# Shaping a helical minibinder against an archaeal SCP2 domain

A phenylalanine on a loop is the landmark of this site, with a leucine next to it and strands nearby that mix oily and charged side chains. The target is an SCP2 domain-containing protein from Archaea, and the binder is a 91-residue helical miniprotein. All structures and binding effects described here come from computation, not experiment.

Target sequence: MNLKNFLITLMSISLSEKSKKYVEKNKISKLFIDIKFFEETCTQIYEPFISIITNNDLKNWEKNEKVSMKNLTLYISDSFLKIFGKLDEYQLEIGGFLKKILILTNVEPIIKNICKTN

Starting binder sequence: SREKLEELLAILDIYYRRLGPIINEEMARLMREIKEVARTDLERLKELMKELKEAIRERAKEVGVSPEQMQRVEVILALIDIVIKELEEEQ

The predicted pose of the binder on its target:
């Protein structure tokens, strides 16, 4: 058989319907995919975090890995790549009820319990 | 700060929804009440956060969650503690 079906891994961006409307309404063209660190008592959380790039100085993002679609570019922080690796897909959704934020739905935070092992 | 609290609440809402089939009627009622008071009554919000924490803890014990579900439970419980701490600092 010389006809081959092979899986080609493509980096892509997937927007929920609500996140697509949010991005379009607010004219968002550039996002930074990063990490927030939360710590409480015995628990450390490495949370994927998305911020909106509004700075026109592209030198800040020149060396970052990026993923693009028609009207949206994601810039991926080195910290995110180190901790979560390179994703085949970045699935975005909109969340919140007082403040709306874009989030990754296909990535779970990393939790470390720093008290259990003495 | 108020902006940090609103950001944390947005993240909490997302992780709450990720609990999926774990969610019961008491948890859903608490979350609705949280959304109603979050803008205007921070002391009531703190009380509801403590109630939600206990409701989640009891529900997870009751249903005997899988390891994957337990990780999600641990995330939201920690996030609730962070929100409570932020509310105490806003006072």
């Amino acid at each position: 058989m010389n006809l081959k079906n092979f899986l080609i891994t493509l980096m892509s961006i997937s927007l929920s319907e609500k996140s697509k409307k949010y991005v379009e309404k607010n004219k968002i063209s550039k996002l930074f995919i990063d990490i927030k660190f939360f710590e409480e008592t015995c628990t450390q959380i490495y949370e994927p975090f998305i911020s909106i790039i509004t700075n026109n100085d592209l030198k800040n993002w020149e060396k970052n890995e990026k993923v693009s679609m028609k009207n949206l570019t994601l810039y991926i922080s080195d910290s995110f790549l180190k901790i979560f690796g390179k994703l085949d897909e970045y699935q975005l959704e909109i969340g919140g009820f007082l403040k709306k934020i874009l989030i990754l739905t296909n990535v779970e935070p990393i939790i470390k319990n720093i008290c259990k092992t003495n | 700060s108020r902006e940090k609290l609103e950001e944390l609440l947005a993240i909490l809402d997302i992780y709450y929804r990720r609990l999926g089939p774990i969610i019961n009627e008491e948890m859903a009622r608490l979350m609705r009440e949280i959304k109603e008071v979050a803008r205007t009554d921070l002391e009531r919000l703190k009380e509801l956060m403590k109630e939600l924490k206990e409701a989640i803890r009891e529900r997870a014990k009751e249903v005997g969650v899988s390891p994957e579900q337990m990780q999600r439970v641990e995330v939201i419980l920690a996030l609730i503690d962070i929100v409570i701490k932020e509310l105490e600092e806003e006072q």

Binder helices 1 and 4 lie against the target's strands, while helices 1 and 2 flank its landmark, Phe97. Each round swaps binder residues in the baseline, the best design so far, and is judged against it.

## Helices 4 and 2

Problem: What happens with leucine in place of Val75, on helix 4?

Solution: Predicted affinity increases. Valine rests against the target's Pro109 and Ile111. Leucine keeps both and reaches target Ile45, which binder Leu79 now touches too. The extra carbon probably fills this hydrophobic patch more completely. Leu75 joins the baseline.

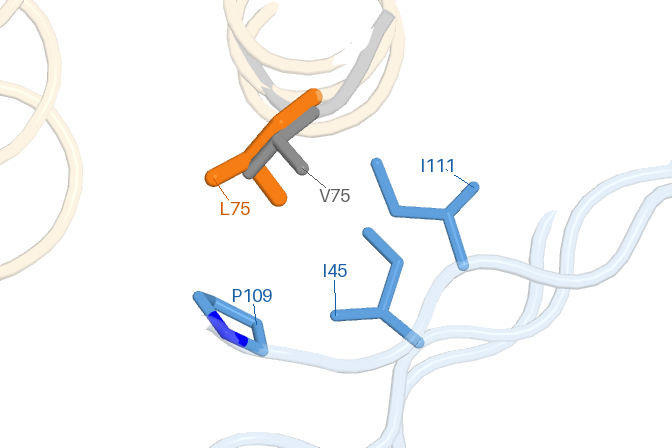
Leucine in place of Val75 near target Ile45, Pro109 and Ile111, with the old side chain gray, the new one orange and target residues blue. Each close-up shows one of several predicted models, with close polar atoms joined by dashes; a bond that most other predictions lack is treated as absent in the text.

Problem: What about alanine in place of Lys35, on helix 2?

Solution: The modelled interaction gets weaker. Both residues touch the target's Phe97, and binder Ile34 now joins in, so the contacts offer no clear explanation. A longer side chain may cover the ring better than a lone methyl group. Lys35 stays.

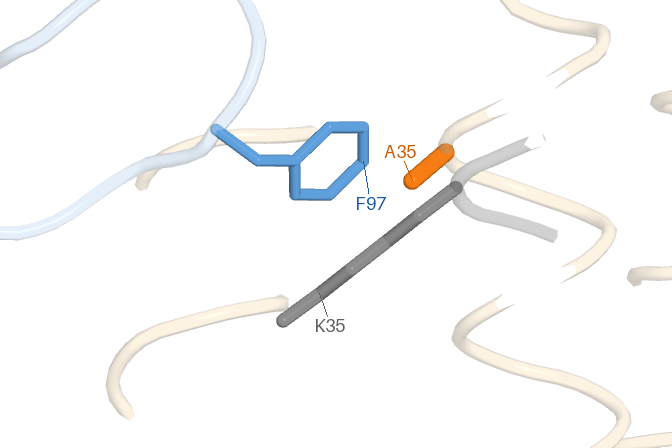
Alanine in place of Lys35, beside target Phe97.

## Helix 1 and its neighbours

Problem: How does the binder fare with valine in place of Arg18, on helix 1?

Solution: It is predicted to bind worse. Arginine hydrogen-bonds to the backbone of target Leu104, whereas valine, short and nonpolar, makes no lasting contact. The position seems to need both reach and a hydrogen-bond donor, and Arg18 remains.

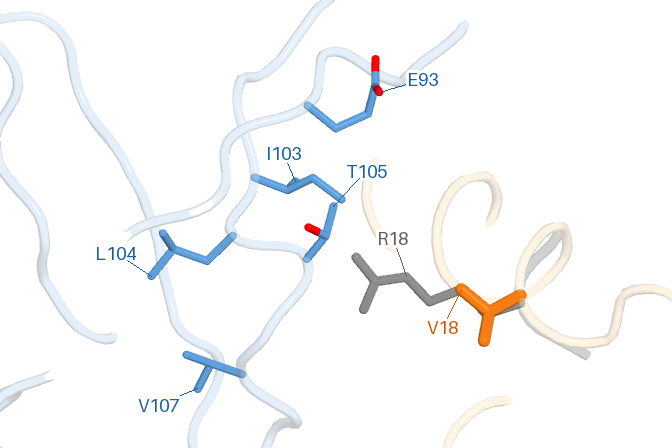
Valine in place of Arg18, with target Ile103, Leu104, Thr105 and Val107.

Problem: What follows from glutamate in place of Ala10, lysine in place of Arg18 and glutamate in place of Gln71?

Solution: Predicted affinity decreases sharply. Glu10 trades alanine's contact with target Ile101 for backbone hydrogen bonds along Phe97, Leu98 and Lys99. Lys18 loses the bond to target Leu104 and only grazes Thr105, while Glu71 gives up a faint touch on Ile111. Binder Glu3 and Glu7 also lose their salt bridges to target Lys99. The new bonds apparently cannot repay these losses, and the set is dropped.

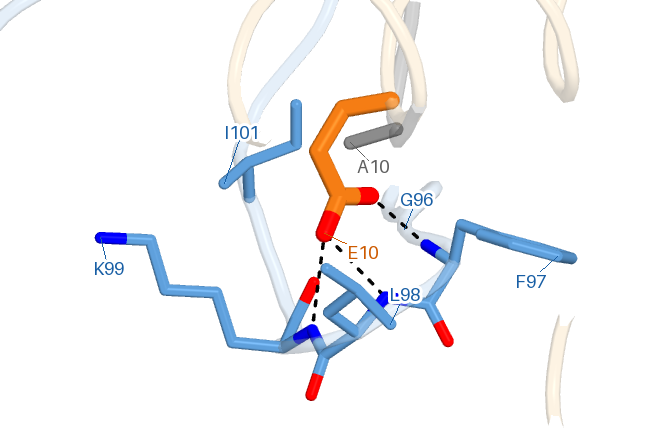
Glutamate in place of Ala10, with target Gly96 through Lys99 and Ile101.

Problem: What does glutamine in place of Glu7, on helix 1, do?

Solution: The swap is expected to reduce affinity. Glutamine still lies against the target's Lys36 and Phe49, but the salt bridges to Lys36 and Lys99 are gone. Since the two side chains are nearly the same shape, the negative charge is probably what counts. Glu7 is kept.

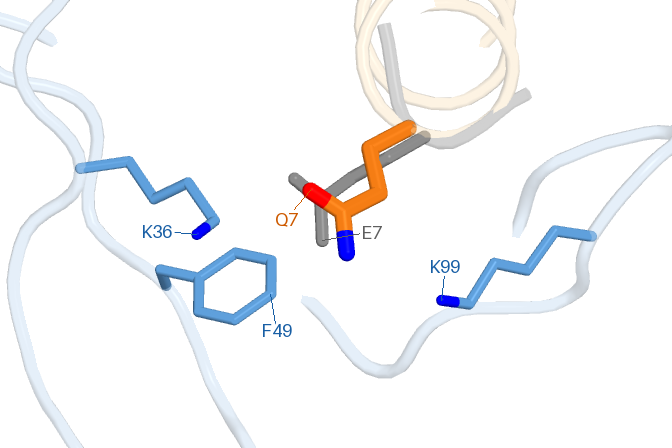
Glutamine in place of Glu7, among target Lys36, Phe49 and Lys99.

Problem: What comes of glutamate in place of Tyr15, glutamate in place of Lys35 and lysine in place of Glu68?

Solution: Predicted binding is much stronger. Lys68, on helix 4, forms a salt bridge with target Glu108, where glutamate had no stable partner. Glu35 keeps the contact with target Phe97. Glu15 still touches target Glu47 and Pro109, though it exchanges tyrosine's hydrogen bond to Glu47 for a normally unfavorable meeting of like charges. Binder Ile11 also gains target Phe49, and binder Asp13 bonds to the Gly96 backbone. The salt bridge is a plausible contributor, but no swap is tested alone. All three enter the baseline.

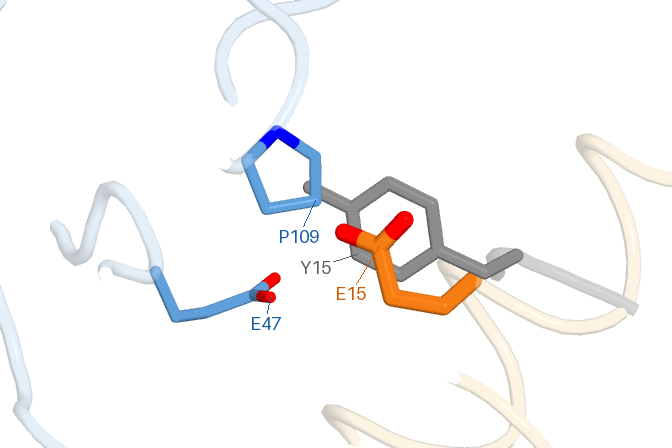
Glutamate in place of Tyr15, next to target Glu47 and Pro109.

Problem: How about methionine in place of Leu9, tryptophan in place of Ala10 and asparagine in place of Ala78?

Solution: The modelled interaction gets far weaker. Met9 adds target Leu98 to leucine's contact with Phe97, Trp10 spreads from Ile101 onto Leu98 and Lys99, and Asn78 hydrogen-bonds to Thr43 while leaving Glu40. Yet binder Glu7 and Ile11 both come off target Phe49. The bulky tryptophan may prop helix 1 away from the strands. None of these is retained.

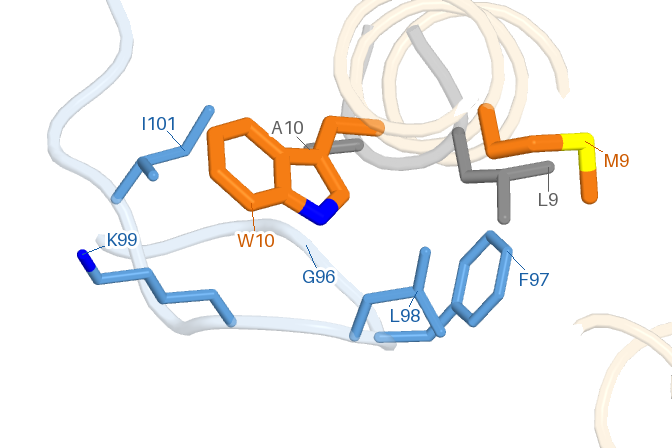
Tryptophan in place of Ala10 and methionine in place of Leu9, along target Gly96 through Lys99 and Ile101.

Problem: What results from isoleucine in place of Ala10, leucine in place of Ile14 and glutamine in place of Ile82?

Solution: This design is predicted to bind much worse. Ile10 meets target Ile101 as alanine does, Leu14 keeps Ile103 but loses Ile101, and Gln82 keeps Glu40 but loses Phe38. Binder Glu7 again leaves target Phe49. Crowding at position 10 or a polar group replacing an oily contact at 82 could be responsible. The baseline stands.

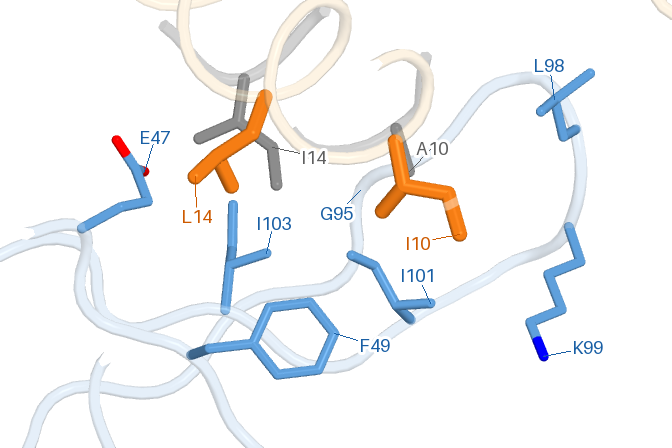
Leucine in place of Ile14 and isoleucine in place of Ala10, with target Phe49, Ile101 and Ile103.

Problem: What is the effect of histidine in place of Ile14, isoleucine in place of Leu75 and tyrosine in place of Asp81?

Solution: Predicted binding is far weaker, and the complex cannot be modelled reliably. In the baseline, Ile14 touches target Ile101 and Ile103, Leu75 covers the Ile45 patch, and Asp81 lies against Glu40. With no trustworthy new contacts to compare, the cause stays open and the swaps are discarded.

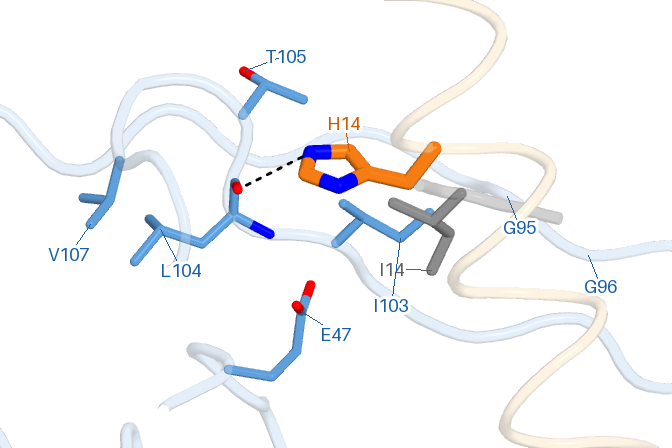
Histidine in place of Ile14, with target Glu47, Gly95, Gly96 and Ile103.

Problem: What do we get with phenylalanine in place of Leu8, serine in place of Arg18 and phenylalanine in place of Leu75?

Solution: Predicted affinity decreases greatly. Phe8 still meets target Phe38 and Phe75 keeps leucine's partners, but binder Leu79 loses Phe38 and Ile45, perhaps displaced by the rings. Ser18 forfeits arginine's backbone bonds to target Leu104 and Val107 and its contact with Glu108, consistent with the need for reach. Nothing carries forward.

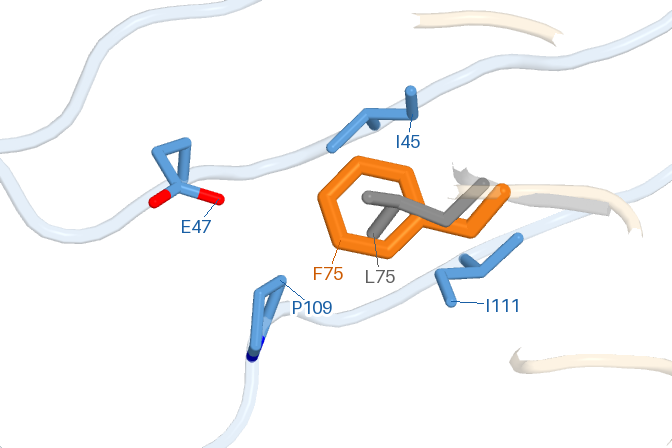
Phenylalanine in place of Leu75, against target Ile45, Glu47, Pro109 and Ile111.

## The end of helix 2

Problem: What happens with threonine in place of Ala38?

Solution: The swap is expected to reduce affinity greatly. Alanine nestles against the target's Phe97 and Leu98. Threonine holds neither, and the binder docks differently. Its branched, polar side chain probably does not fit this close approach, so Ala38 stays.

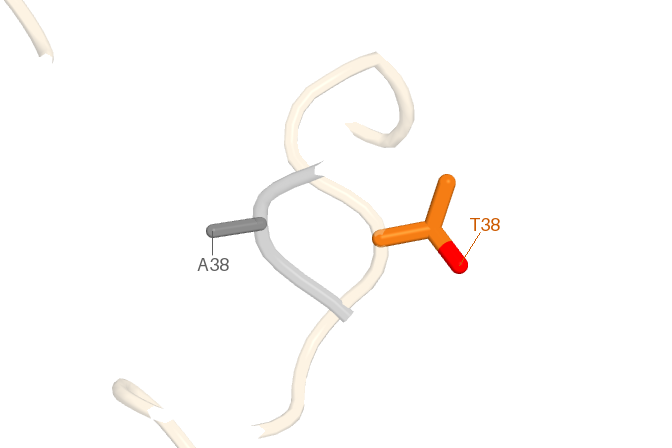
Threonine in place of Ala38, with the old binder laid onto the new pose and no target residue near enough to draw.

Problem: And glutamate in place of Arg39, in the loop just beyond?

Solution: Predicted affinity is essentially unchanged. Both residues lean on target Leu98, presumably through their carbon stems, so the charge at the tip appears to matter little. Arg39 remains in the baseline.

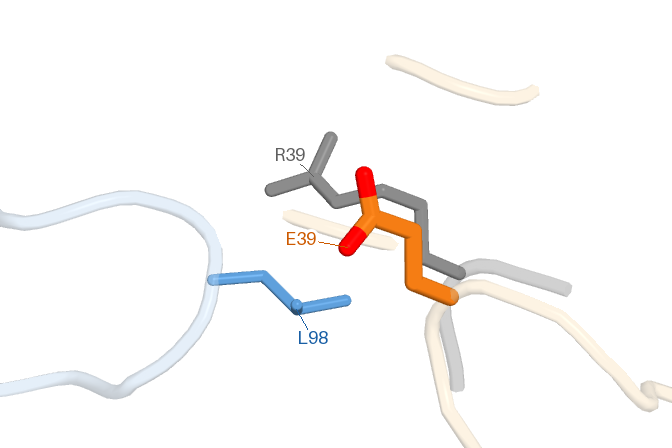
Glutamate in place of Arg39, beside target Leu98.

## Across the strands and the target's loop

Problem: How does tryptophan in place of Leu8, on helix 1, affect the design?

Solution: Predicted binding is weaker. Tryptophan keeps leucine's contact with target Phe38 and adds Lys36, but binder Ile11 loses Phe38 and binder Ala78 loses Thr43. The large ring seems to gain surface at its neighbours' expense. Leu8 is retained.

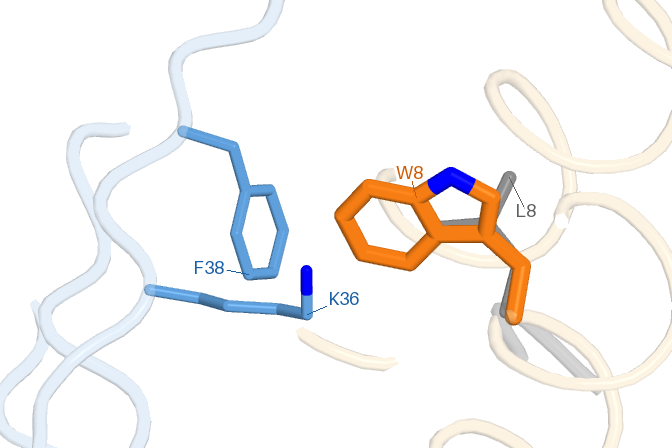
Tryptophan in place of Leu8, with target Lys36 and Phe38.

Problem: What about glutamine in place of Glu6, isoleucine in place of Ala10 and tryptophan in place of Gln71?

Solution: The modelled interaction gets weaker. Gln6 lets go of target Leu98, Ile10 leaves Ile101 and only brushes Lys36 and Phe49, and Trp71 firms up a marginal contact with Ile111. The binder shifts, and its Glu7 loses target Phe49 and the Lys36 salt bridge. A new bridge from binder Lys4 to target Glu40 apparently does not compensate. The set is dropped.

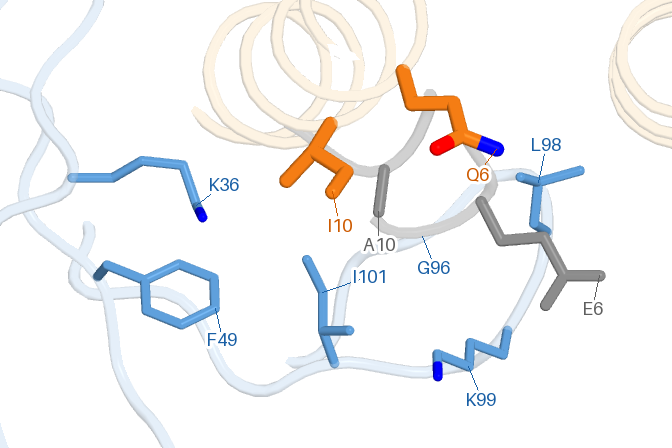
Isoleucine in place of Ala10 and glutamine in place of Glu6, with target Lys36, Phe49, Leu98 and Ile101.

Problem: What follows from lysine in place of Glu7, methionine in place of Arg72 and glycine in place of Ala78?

Solution: Predicted affinity decreases steeply. Lys7 loses the bridge to target Lys36 and brings a positive charge near Lys99. Met72 loses arginine's bridge to target Glu108. Gly78 leaves target Glu40 and Thr43, merely skims Ile45, and may loosen its helix. Each is a plausible liability, and none is kept.

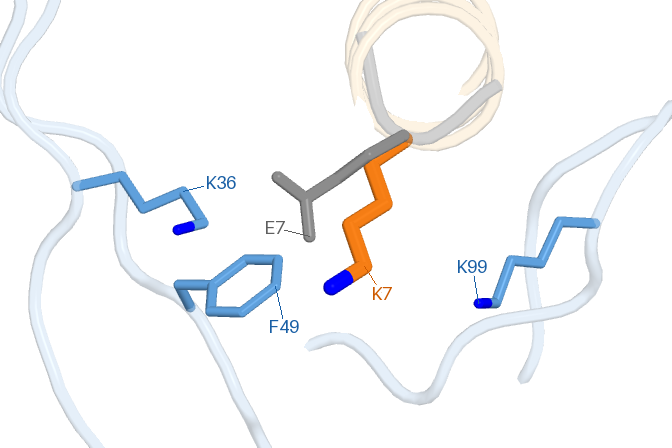
Lysine in place of Glu7, among target Lys36, Phe49 and Lys99.

Problem: What comes of asparagine in place of Leu9, asparagine in place of Arg39 and tyrosine in place of Asp81?

Solution: The binder is predicted to bind far worse. Asn9 keeps target Phe97 and adds Leu98, Asn39 stays on Leu98, and Tyr81 touches Glu40 without aspartate's like charge. These contacts hardly explain the result, although asparagine is a poor chemical match for oily partners and binder Leu79 loses target Phe38. The baseline holds.

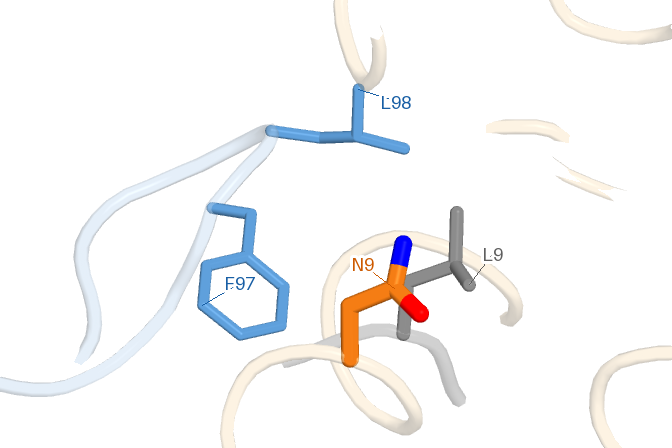
Asparagine in place of Leu9, beside target Phe97 and Leu98.

Problem: What does alanine in place of Ile14 do alone?

Solution: Predicted binding stays about the same. Alanine keeps target Ile103 and loses Ile101. That contact therefore looks dispensable at this position, making it an unlikely explanation for the earlier result with Leu14. Ile14 stays.

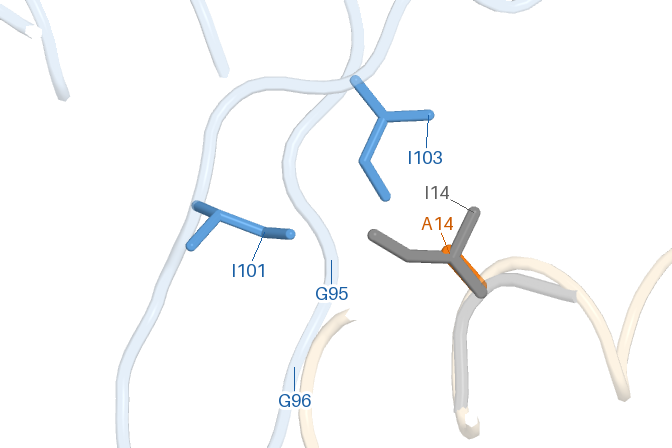
Alanine in place of Ile14, with target Gly95, Gly96, Ile101 and Ile103.

Problem: What results from glutamate in place of Ala10, glycine in place of Arg39 and methionine in place of Arg72?

Solution: The modelled interaction gets much weaker. Glu10 keeps target Ile101 and adds Phe49, which binder Glu7 loses. Gly39 has no side chain to offer target Leu98, and Met72 cannot pair with Glu108. A charge against oily residues and the missing bridge may both cost something. These swaps are set aside.

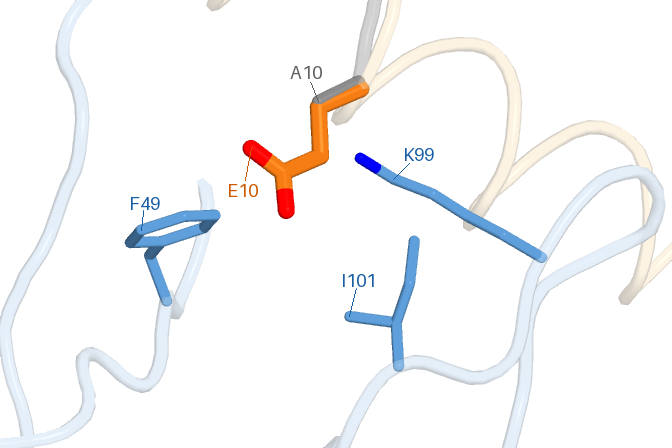
Glutamate in place of Ala10 near target Phe49, Lys99 and Ile101, with the old binder laid onto the new pose.

Problem: How does the design fare with tyrosine in place of Glu6, tyrosine in place of Asp13 and phenylalanine in place of Leu75?

Solution: The combination is expected to reduce affinity substantially. Tyr6 keeps target Leu98, and Phe75 keeps the Ile45 patch. Tyr13 still touches target Gly96 and Phe97 but lacks aspartate's backbone bond to Gly96. Binder Lys68 also loses its bridge to target Glu108. The rings may disturb the fit without adding partners, and the baseline is unchanged.

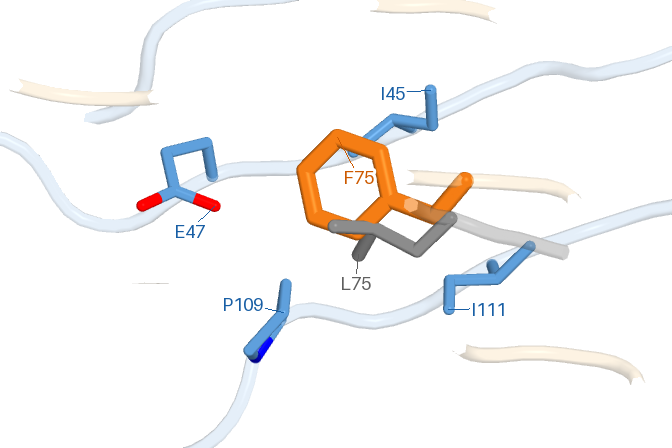
Phenylalanine in place of Leu75, with target Ile45, Glu47, Pro109 and Ile111.

## The whole interface

The best design comes from the sixth round. It carries Glu15, Glu35, Lys68 and Leu75, has a confidently modelled interface, and is predicted to bind much better than the starting design.

Final binder sequence: SREKLEELLAILDIEYRRLGPIINEEMARLMREIEEVARTDLERLKELMKELKEAIRERAKEVGVSPKQMQRVELILALIDIVIKELEEEQ

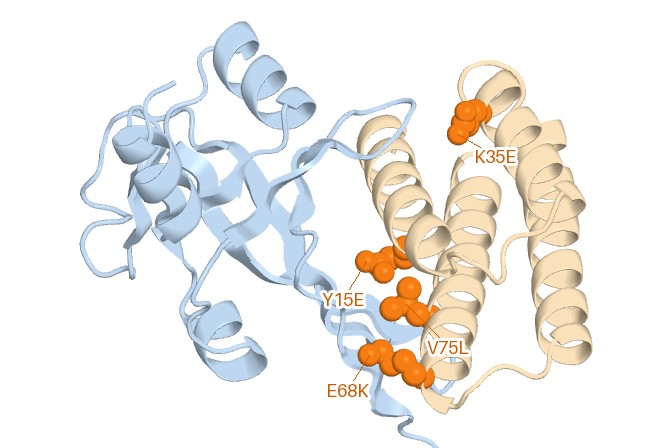
The whole final complex, with the target pale blue, the binder pale orange and side chains that differ from the start as orange spheres.

The predictions favor moderately sized hydrophobic side chains over the strands: binder Leu75 on the target's Ile45, Pro109 and Ile111, and binder Leu8, Ile11, Leu79 and Ile82 around target Phe38. At target Phe97, they favor a small alanine at binder position 38 and a longer side chain at 35. Alanine also looks safest at binder position 10. Every larger residue there, though always tried with other swaps, accompanies weaker predicted binding and the loss of Glu7's contact with target Phe49.

Among polar groups, the predictions favor a negative charge at binder position 7 facing target Lys36, and arginine at 18 to reach the backbone of target Leu104 and Val107. Positive charges at binder 68 and 72, facing target Glu108, also look useful, on evidence from combined swaps only. Binder position 14 tolerates alanine, and 39 tolerates either charge.

They argue against tryptophan at binder position 8, threonine at 38, removing the charge at 7 and shortening 18, and less certainly against an aromatic ring at 75. An added contact is of doubtful value when its neighbours lose theirs.